Mutating a nanobody against trafficking protein particle complex subunit 5

Target sequence: MEARFTRGKSALLERALARPRTEVSLSAFALLFSELVQHCQSRVFSVAELQSRLAALGRQVGARVLDALVAREKGARRETKVLGALLFVKGAVWKALFGKEADKLEQANDDARTFYIIEREPLINTYISVPKENSTLNCASFTAGIVEAVLTHSGFPAKVTAHWHKGTTLMIKFEEAVIARDRALEGR

Starting nanobody (VHH): QVQLVESGGGLVQPGGSLRLSCAASGFDIEYYVMGWYRQAPGKQRELVARFSVVGDPKYADSVKGRFTISGDNAKNTVYLQMNSLKPEDTAVYYCNARSILARSGDDPYGYWGQGTQVTVSS

In silico complex, binder last:
Amino acid sequence: MEARFTRGKSALLERALARPRTEVSLSAFALLFSELVQHCQSRVFSVAELQSRLAALGRQVGARVLDALVAREKGARRETKVLGALLFVKGAVWKALFGKEADKLEQANDDARTFYIIEREPLINTYISVPKENSTLNCASFTAGIVEAVLTHSGFPAKVTAHWHKGTTLMIKFEEAVIARDRALEGR
Amino acid sequence: QVQLVESGGGLVQPGGSLRLSCAASGFDIEYYVMGWYRQAPGKQRELVARFSVVGDPKYADSVKGRFTISGDNAKNTVYLQMNSLKPEDTAVYYCNARSILARSGDDPYGYWGQGTQVTVSS
């Protein structure tokens, strides 16, 4: 899916997102996340179900985050390259949610379409008084949903999953059509 | 029109330094894997250094600690700082841009400059 900016749709998006979370403080994000976890915990029987629901809620938040960021950019630039989309996530999206850029982007050694966002010390943990393992993975599941929605709605459909590996790691796997399109732009 | 233009080569004494520049046009270097390769007469072209926004810079073992690759997105330019130069570093140095999605041996995805000569001799 791609964001389309017709004159009417652009104006509507800007008005609809006039009250955006475009520069969410880390404390405001932590409060929202805590409320979402509490909401979901009373309605699930397992950690896996909780994380699945948090990812789903993250996808809804991610669509709004994308709309807000697009609305505030004058002459918004449509990303056409995979690295451009990844840079948007690492920079603009992360800064809107957490107040800083993500720590690191990496590519999988044996799969060109798989990338990792690595956060060594998630800042959200300083505001949440829950068991560290559960809190970190729950936050990562929510964040994975956000990133998945941002990428998919930007025209880079991908699956994004959360993993614990020397900190929080989001694994981003792009669909084959994304890879084919990106390669075709260079061969033209 | 995609174009990569190298500059900064020349003659230098052993132990000296040079800074190569690669000015890119037609695309943003931030969206590509940018690299420097070199080719000495009668030898195959070899990777010297490469970097992108993904991962850490990678260097050939023969240049680690002496060469540094960097970029300036505002100038759309890639640099290779070459210190402690040795006669073995003599070669034509080429700038390269390729997709992060390119596989090994995938020339169709790469752009090359025309090269700049570096000569290290007493």

The site comprised two helical stretches of the target (V82 to L87 and I179 to E186), strand residues K104 to Q107 and F115, and nearby loop residues including K81. Numbering runs sequentially along each chain and follows no antibody scheme. All structures and binding effects here were computed, and none was measured. Each round mutated the parent sequence, meaning the best design up to that point.

Round 1. Y32W/I100N changed two nanobody loops. Y32 in CDR1 had rested on target K81, while I100 in CDR3 had packed against target L83, Q107 and F115, its backbone hydrogen bonding to Q107. The variant ranked worse and gave no reliable pose. Polar asparagine may have suited that largely hydrophobic patch poorly, though the tryptophan could also have been responsible.

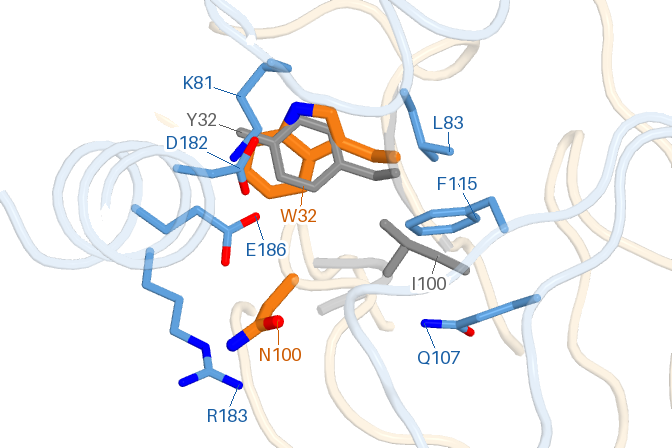
I100N and Y32W laid onto the parent's pose near target K81, L83 and F115, with old side chains gray, new ones orange and target residues blue. Each close-up shows one of several predicted models, with close polar atoms joined by dashes; a bond that most other predictions lack is treated as absent in the text.

Round 2. S99W replaced a CDR3 serine that hydrogen bonded to target D182 and, through its backbone, to target E186. Predicted affinity decreased, and the complex could not be modelled with confidence. Tryptophan lacks the serine hydroxyl and was probably too bulky beside this helix.

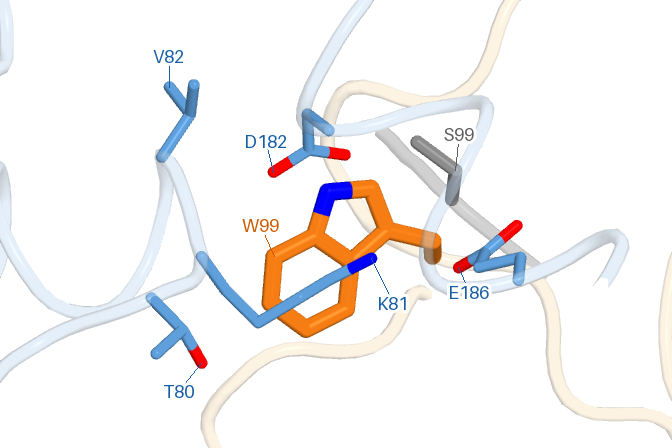
S99W laid onto the parent's pose near target D182 and E186.

Round 3. Y31I/Y109S removed two tyrosines: Y31 in CDR1 had lain against target G84 and L87, and Y109 in CDR3 had grazed target E186. The calculation disfavored the pair. With no dependable pose, the cost could not be assigned to either mutation.

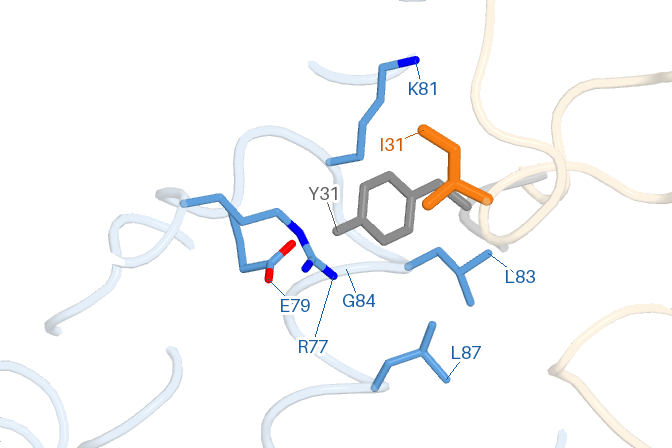
Y31I near target K81, G84 and L87.

Round 4. E30Q/Y31F altered adjacent CDR1 residues, both touching target L87, with Y31 also on target G84. This variant came out behind in the prediction. Its placement was uncertain, leaving open whether the missing charge or the missing hydroxyl mattered.

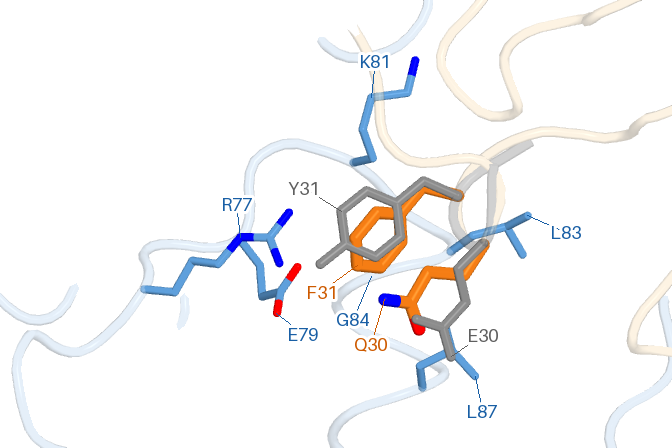
Y31F and E30Q laid onto the parent's pose near target G84 and L87.

Round 5. S99P/I100L changed the serine bonded to target D182 and E186 and the isoleucine on target L83, Q107 and F115. It ranked worse, without a convincing binding mode. Proline has neither a hydroxyl nor a backbone NH to donate, a plausible cost, but leucine's different branching may have contributed.

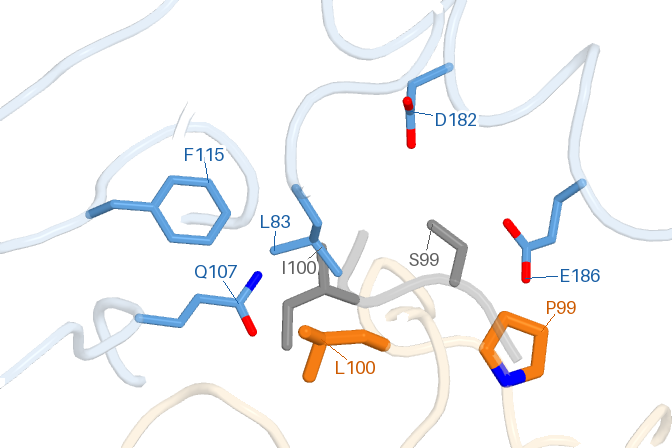
I100L and S99P near target L83, F115 and D182.

Round 6. E30R reversed the charge of a CDR1 residue lying on target L87. Predicted affinity increased, and the variant became the parent sequence. R30 only brushed target L83 and L87 and formed no salt bridge, so the contacts did not explain the gain.

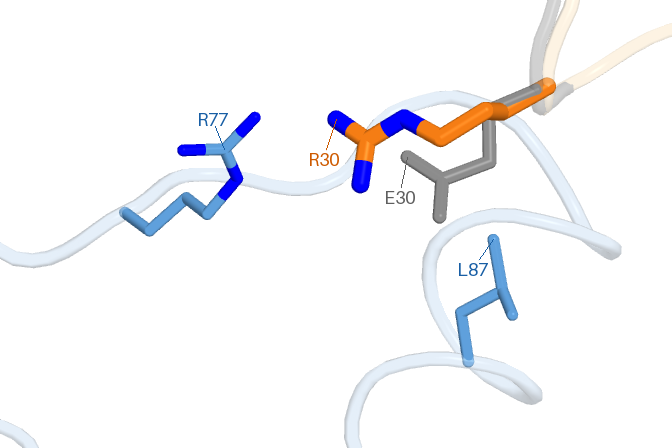
E30R near target R77 and L87.

Round 7. Y32L put a shorter, aliphatic side chain in place of the tyrosine on target K81. The mutation was disfavored by the calculation. L32 held no consistent contact with the target, and neighboring Y31 lost its own packing on K81. Leucine apparently offered the lysine neither a broad ring face nor a complementary charge.

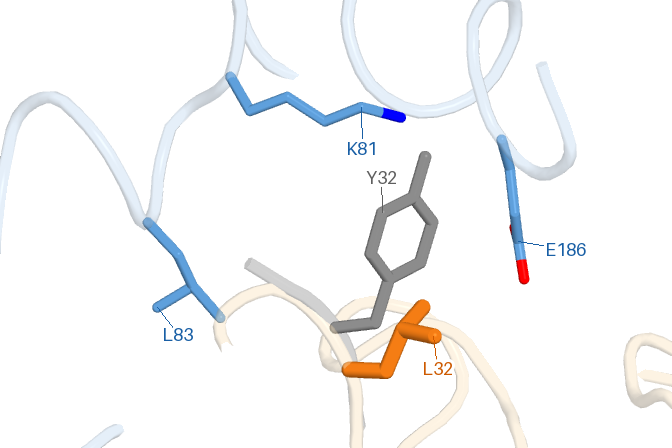
Y32L near target K81, L83 and E186.

Round 8. Y32E/Y109H replaced the tyrosines that packed against target K81 and E186, respectively. The pair came out ahead in the prediction, and both mutations were carried forward. E32 formed a salt bridge with target K81 and touched target L185. H109 made only marginal contact with target R183, and nanobody L101 lost its backbone hydrogen bond to that arginine. The new charge pair was a likely source of the gain, although it was not tested alone.

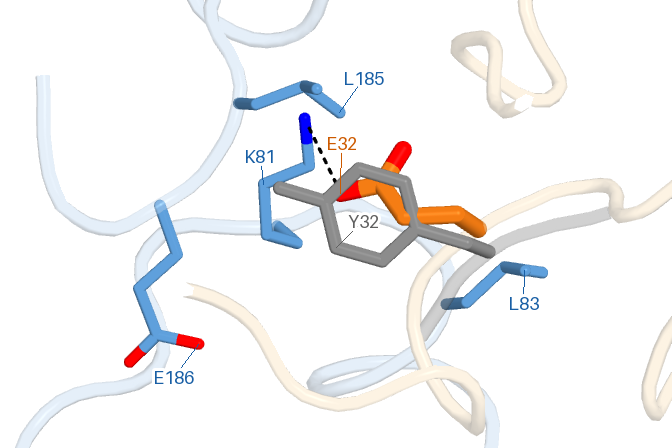
Y32E near target K81 and L185.

Round 9. E32K/G55I reversed the charge paired with target K81 and added a side chain to CDR2 G55, whose backbone hydrogen bonded to that of target L105. The variant ranked far worse. K32 paired with target E186 instead, and I55 lay on target Q107 and F115 without the strand hydrogen bond. Nanobody V54 and D56 reached target K90, while Y31 left target K81 and L87. The binder seemed to have shifted, perhaps through repulsion from K81, crowding at the strand, or both.

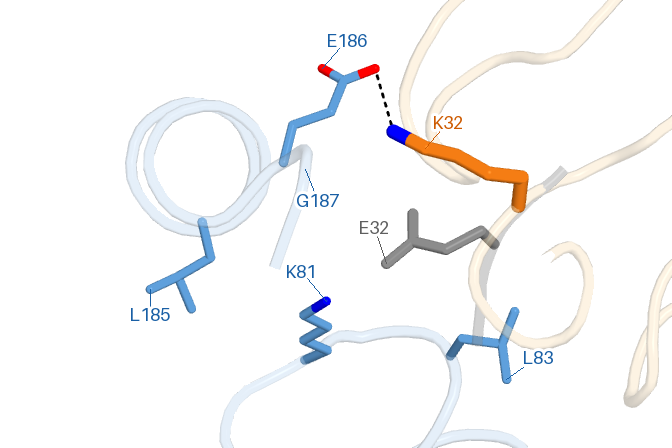
E32K near target K81 and E186.

Round 10. I100L/R103K made two conservative changes in CDR3. I100 had packed on target V82, L83, Q107 and F115, and R103 had hydrogen bonded to the backbone of target N109. Predicted affinity decreased. L100 only skimmed target L83 and Q107, K103 moved against target R183, and nanobody L101 left target F115 while regaining its backbone bond to R183. Looser hydrophobic packing was a plausible cause, as was the lost bond to N109.

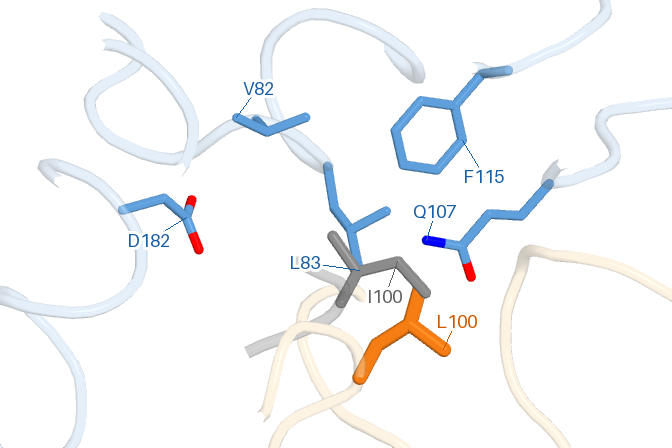
I100L near target L83, Q107 and F115.

Round 11. I100W/R103K combined the same replacement of the arginine bonded to target N109 with a large aromatic at the position facing target L83 and F115. It came out far behind in the prediction, with no trustworthy pose. Since the previous variant also carried K103, the steeper loss suggested that tryptophan fitted here even less well than leucine.

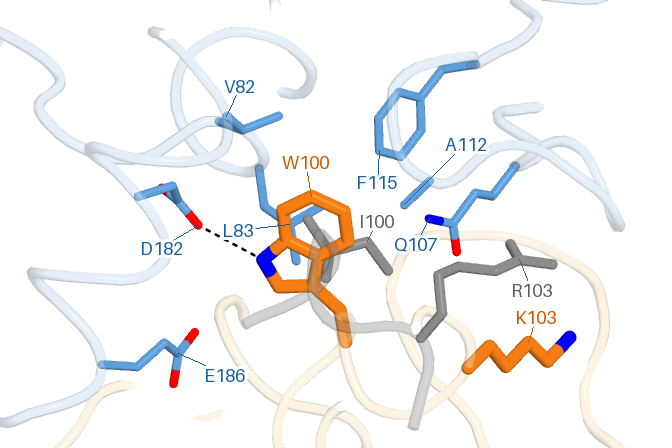
I100W and R103K near target L83, Q107 and F115.

Round 12. Y31I/L101F changed the tyrosine on target K81, G84 and L87 and the CDR3 leucine among target V82, F115, V178, I179 and D182. The calculation strongly favored this variant, and it became the parent sequence. I31 touched only K81. F101 kept most of the leucine's partners and added target A112 and R183. Elsewhere, nanobody V54 gained target L83, D56 paired with target K104 and R98 met target E186, while I100 lost its backbone bond to target Q107. The phenyl ring probably filled the pocket better, but neither mutation was isolated. Y31I had also been part of the losing pair in round 3, so its value remained unclear.

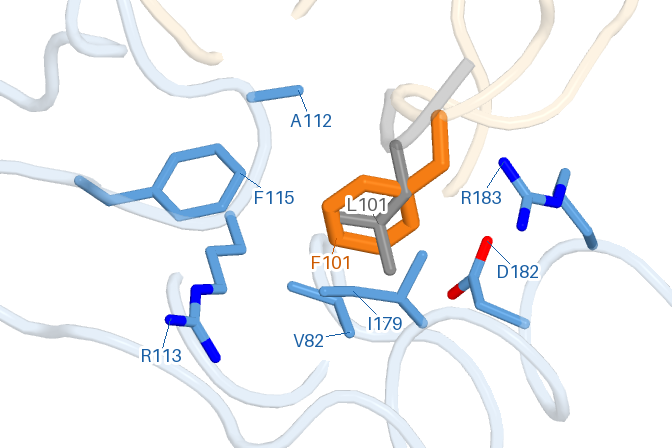
L101F among target V82, A112, F115, I179 and R183.

Round 13. S52M/S99G enlarged a CDR2 serine at the fringe of target L83 and removed the side chain that bonded to target D182 and touched target E186. Predicted affinity decreased sharply, and no clear pose emerged. Loss of the S99 hydroxyl could have accounted for this, though methionine may also have crowded the interface.

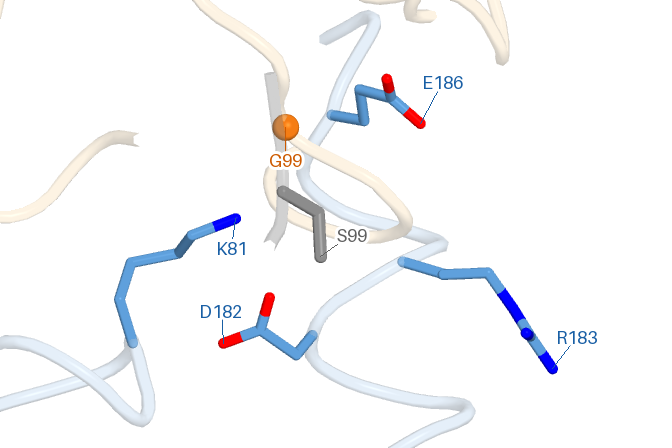
S99G laid onto the parent's pose near target D182 and E186.

Round 14. S99Y alone moved the hydroxyl that bonded to target D182 onto a long aromatic side chain. It ranked far worse and could not be placed reliably. Together with the other substitutions here, this suggested that the position needed a hydrogen bond donor of serine's short reach.

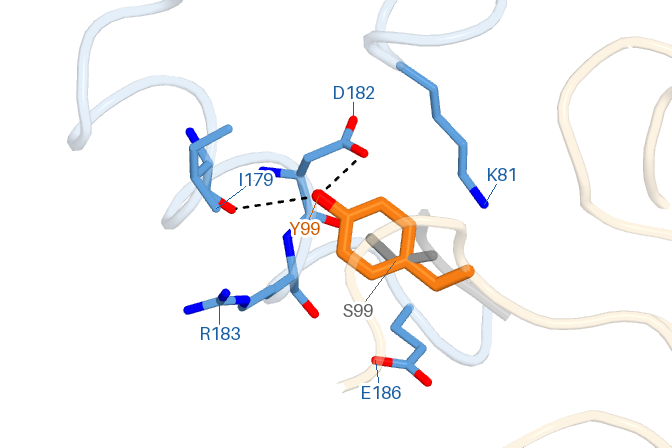
S99Y near target D182, R183 and E186.

Round 15. R30K/S99Y exchanged the arginine on target L87 for lysine and again replaced the serine bonded to target D182. The pair was heavily disfavored by the calculation, and its pose was unresolved. S99Y had caused a large predicted loss by itself, so little could be learned about K30.

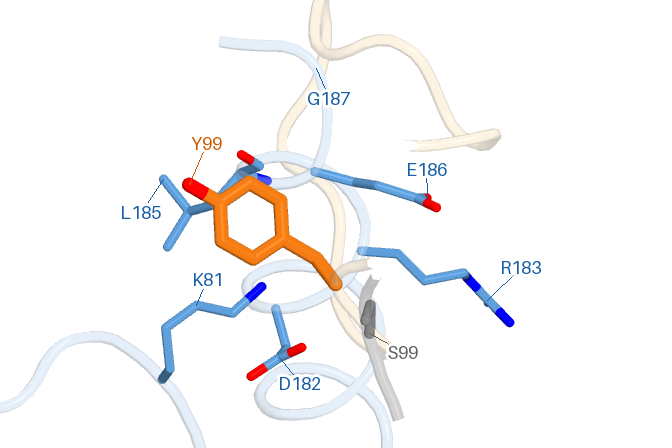
S99Y laid onto the parent's pose near target D182 and E186.

Round 16. F101Y/G110L added a hydroxyl to the ring in the target's V82/F115/I179 pocket and a side chain to CDR3 G110, whose backbone bonded to target E186. The variant came out far behind in the prediction. Y101 hydrogen bonded to target D182 but left V82 and F115, and L110 touched E186 without the backbone bond. Nanobody S99 switched its hydrogen bond from D182 to E186. The hydroxyl may have drawn the ring out of its pocket, or the leucine may have distorted the loop.

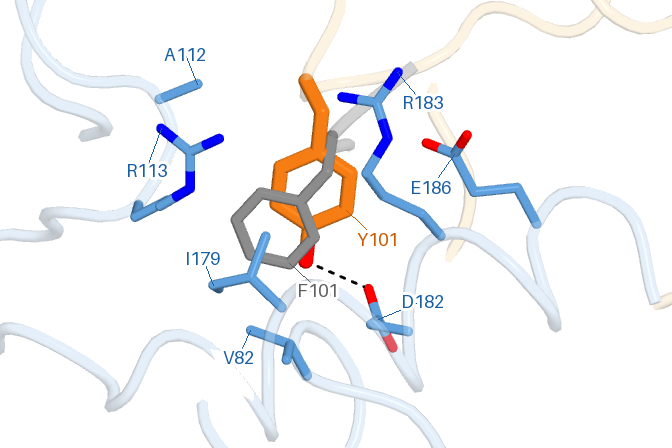
F101Y near target V82, I179 and D182.

The best design came from round 12 and carried E30R/Y31I/Y32E/L101F/Y109H. It ranked far better than the starting nanobody, with a confidently predicted interface.

Final sequence: QVQLVESGGGLVQPGGSLRLSCAASGFDIRIEVMGWYRQAPGKQRELVARFSVVGDPKYADSVKGRFTISGDNAKNTVYLQMNSLKPEDTAVYYCNARSIFARSGDDPHGYWGQGTQVTVSS

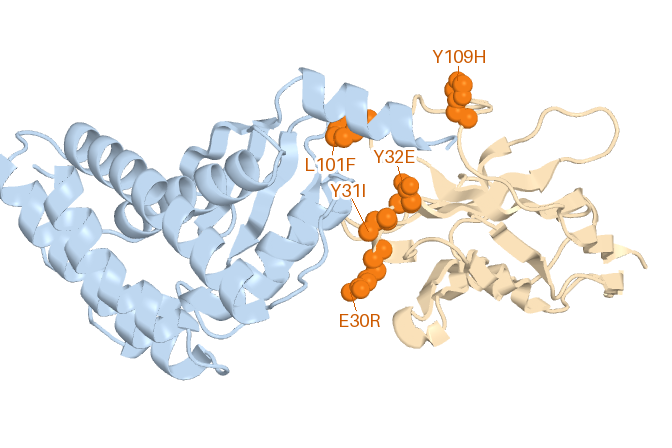
The final complex, with the target pale blue, the nanobody pale orange and side chains that differ from the start as orange spheres.

Against this target, the predictions favored a hydrophobic CDR3 core: isoleucine at 100 on target L83 and F115, and phenylalanine at 101 among target V82, F115 and I179. Beside it they favored a small serine at 99 bonding to target D182. In CDR1 they preferred glutamate at 32 opposite target K81, and arginine over glutamate at 30. Nanobody V53 and V54 on target L83, D56 paired with target K104, and Y111 against target E186 to R188 also supported the modelled interface but were never varied.

The predictions argued most clearly against bulk at nanobody position 99 and leucine at 32. Lysine at 32, any tested replacement of I100, tyrosine at 101 and side chains at G55 or G110, whose backbones bonded to the target, also appeared only in disfavored variants, though always alongside a second mutation.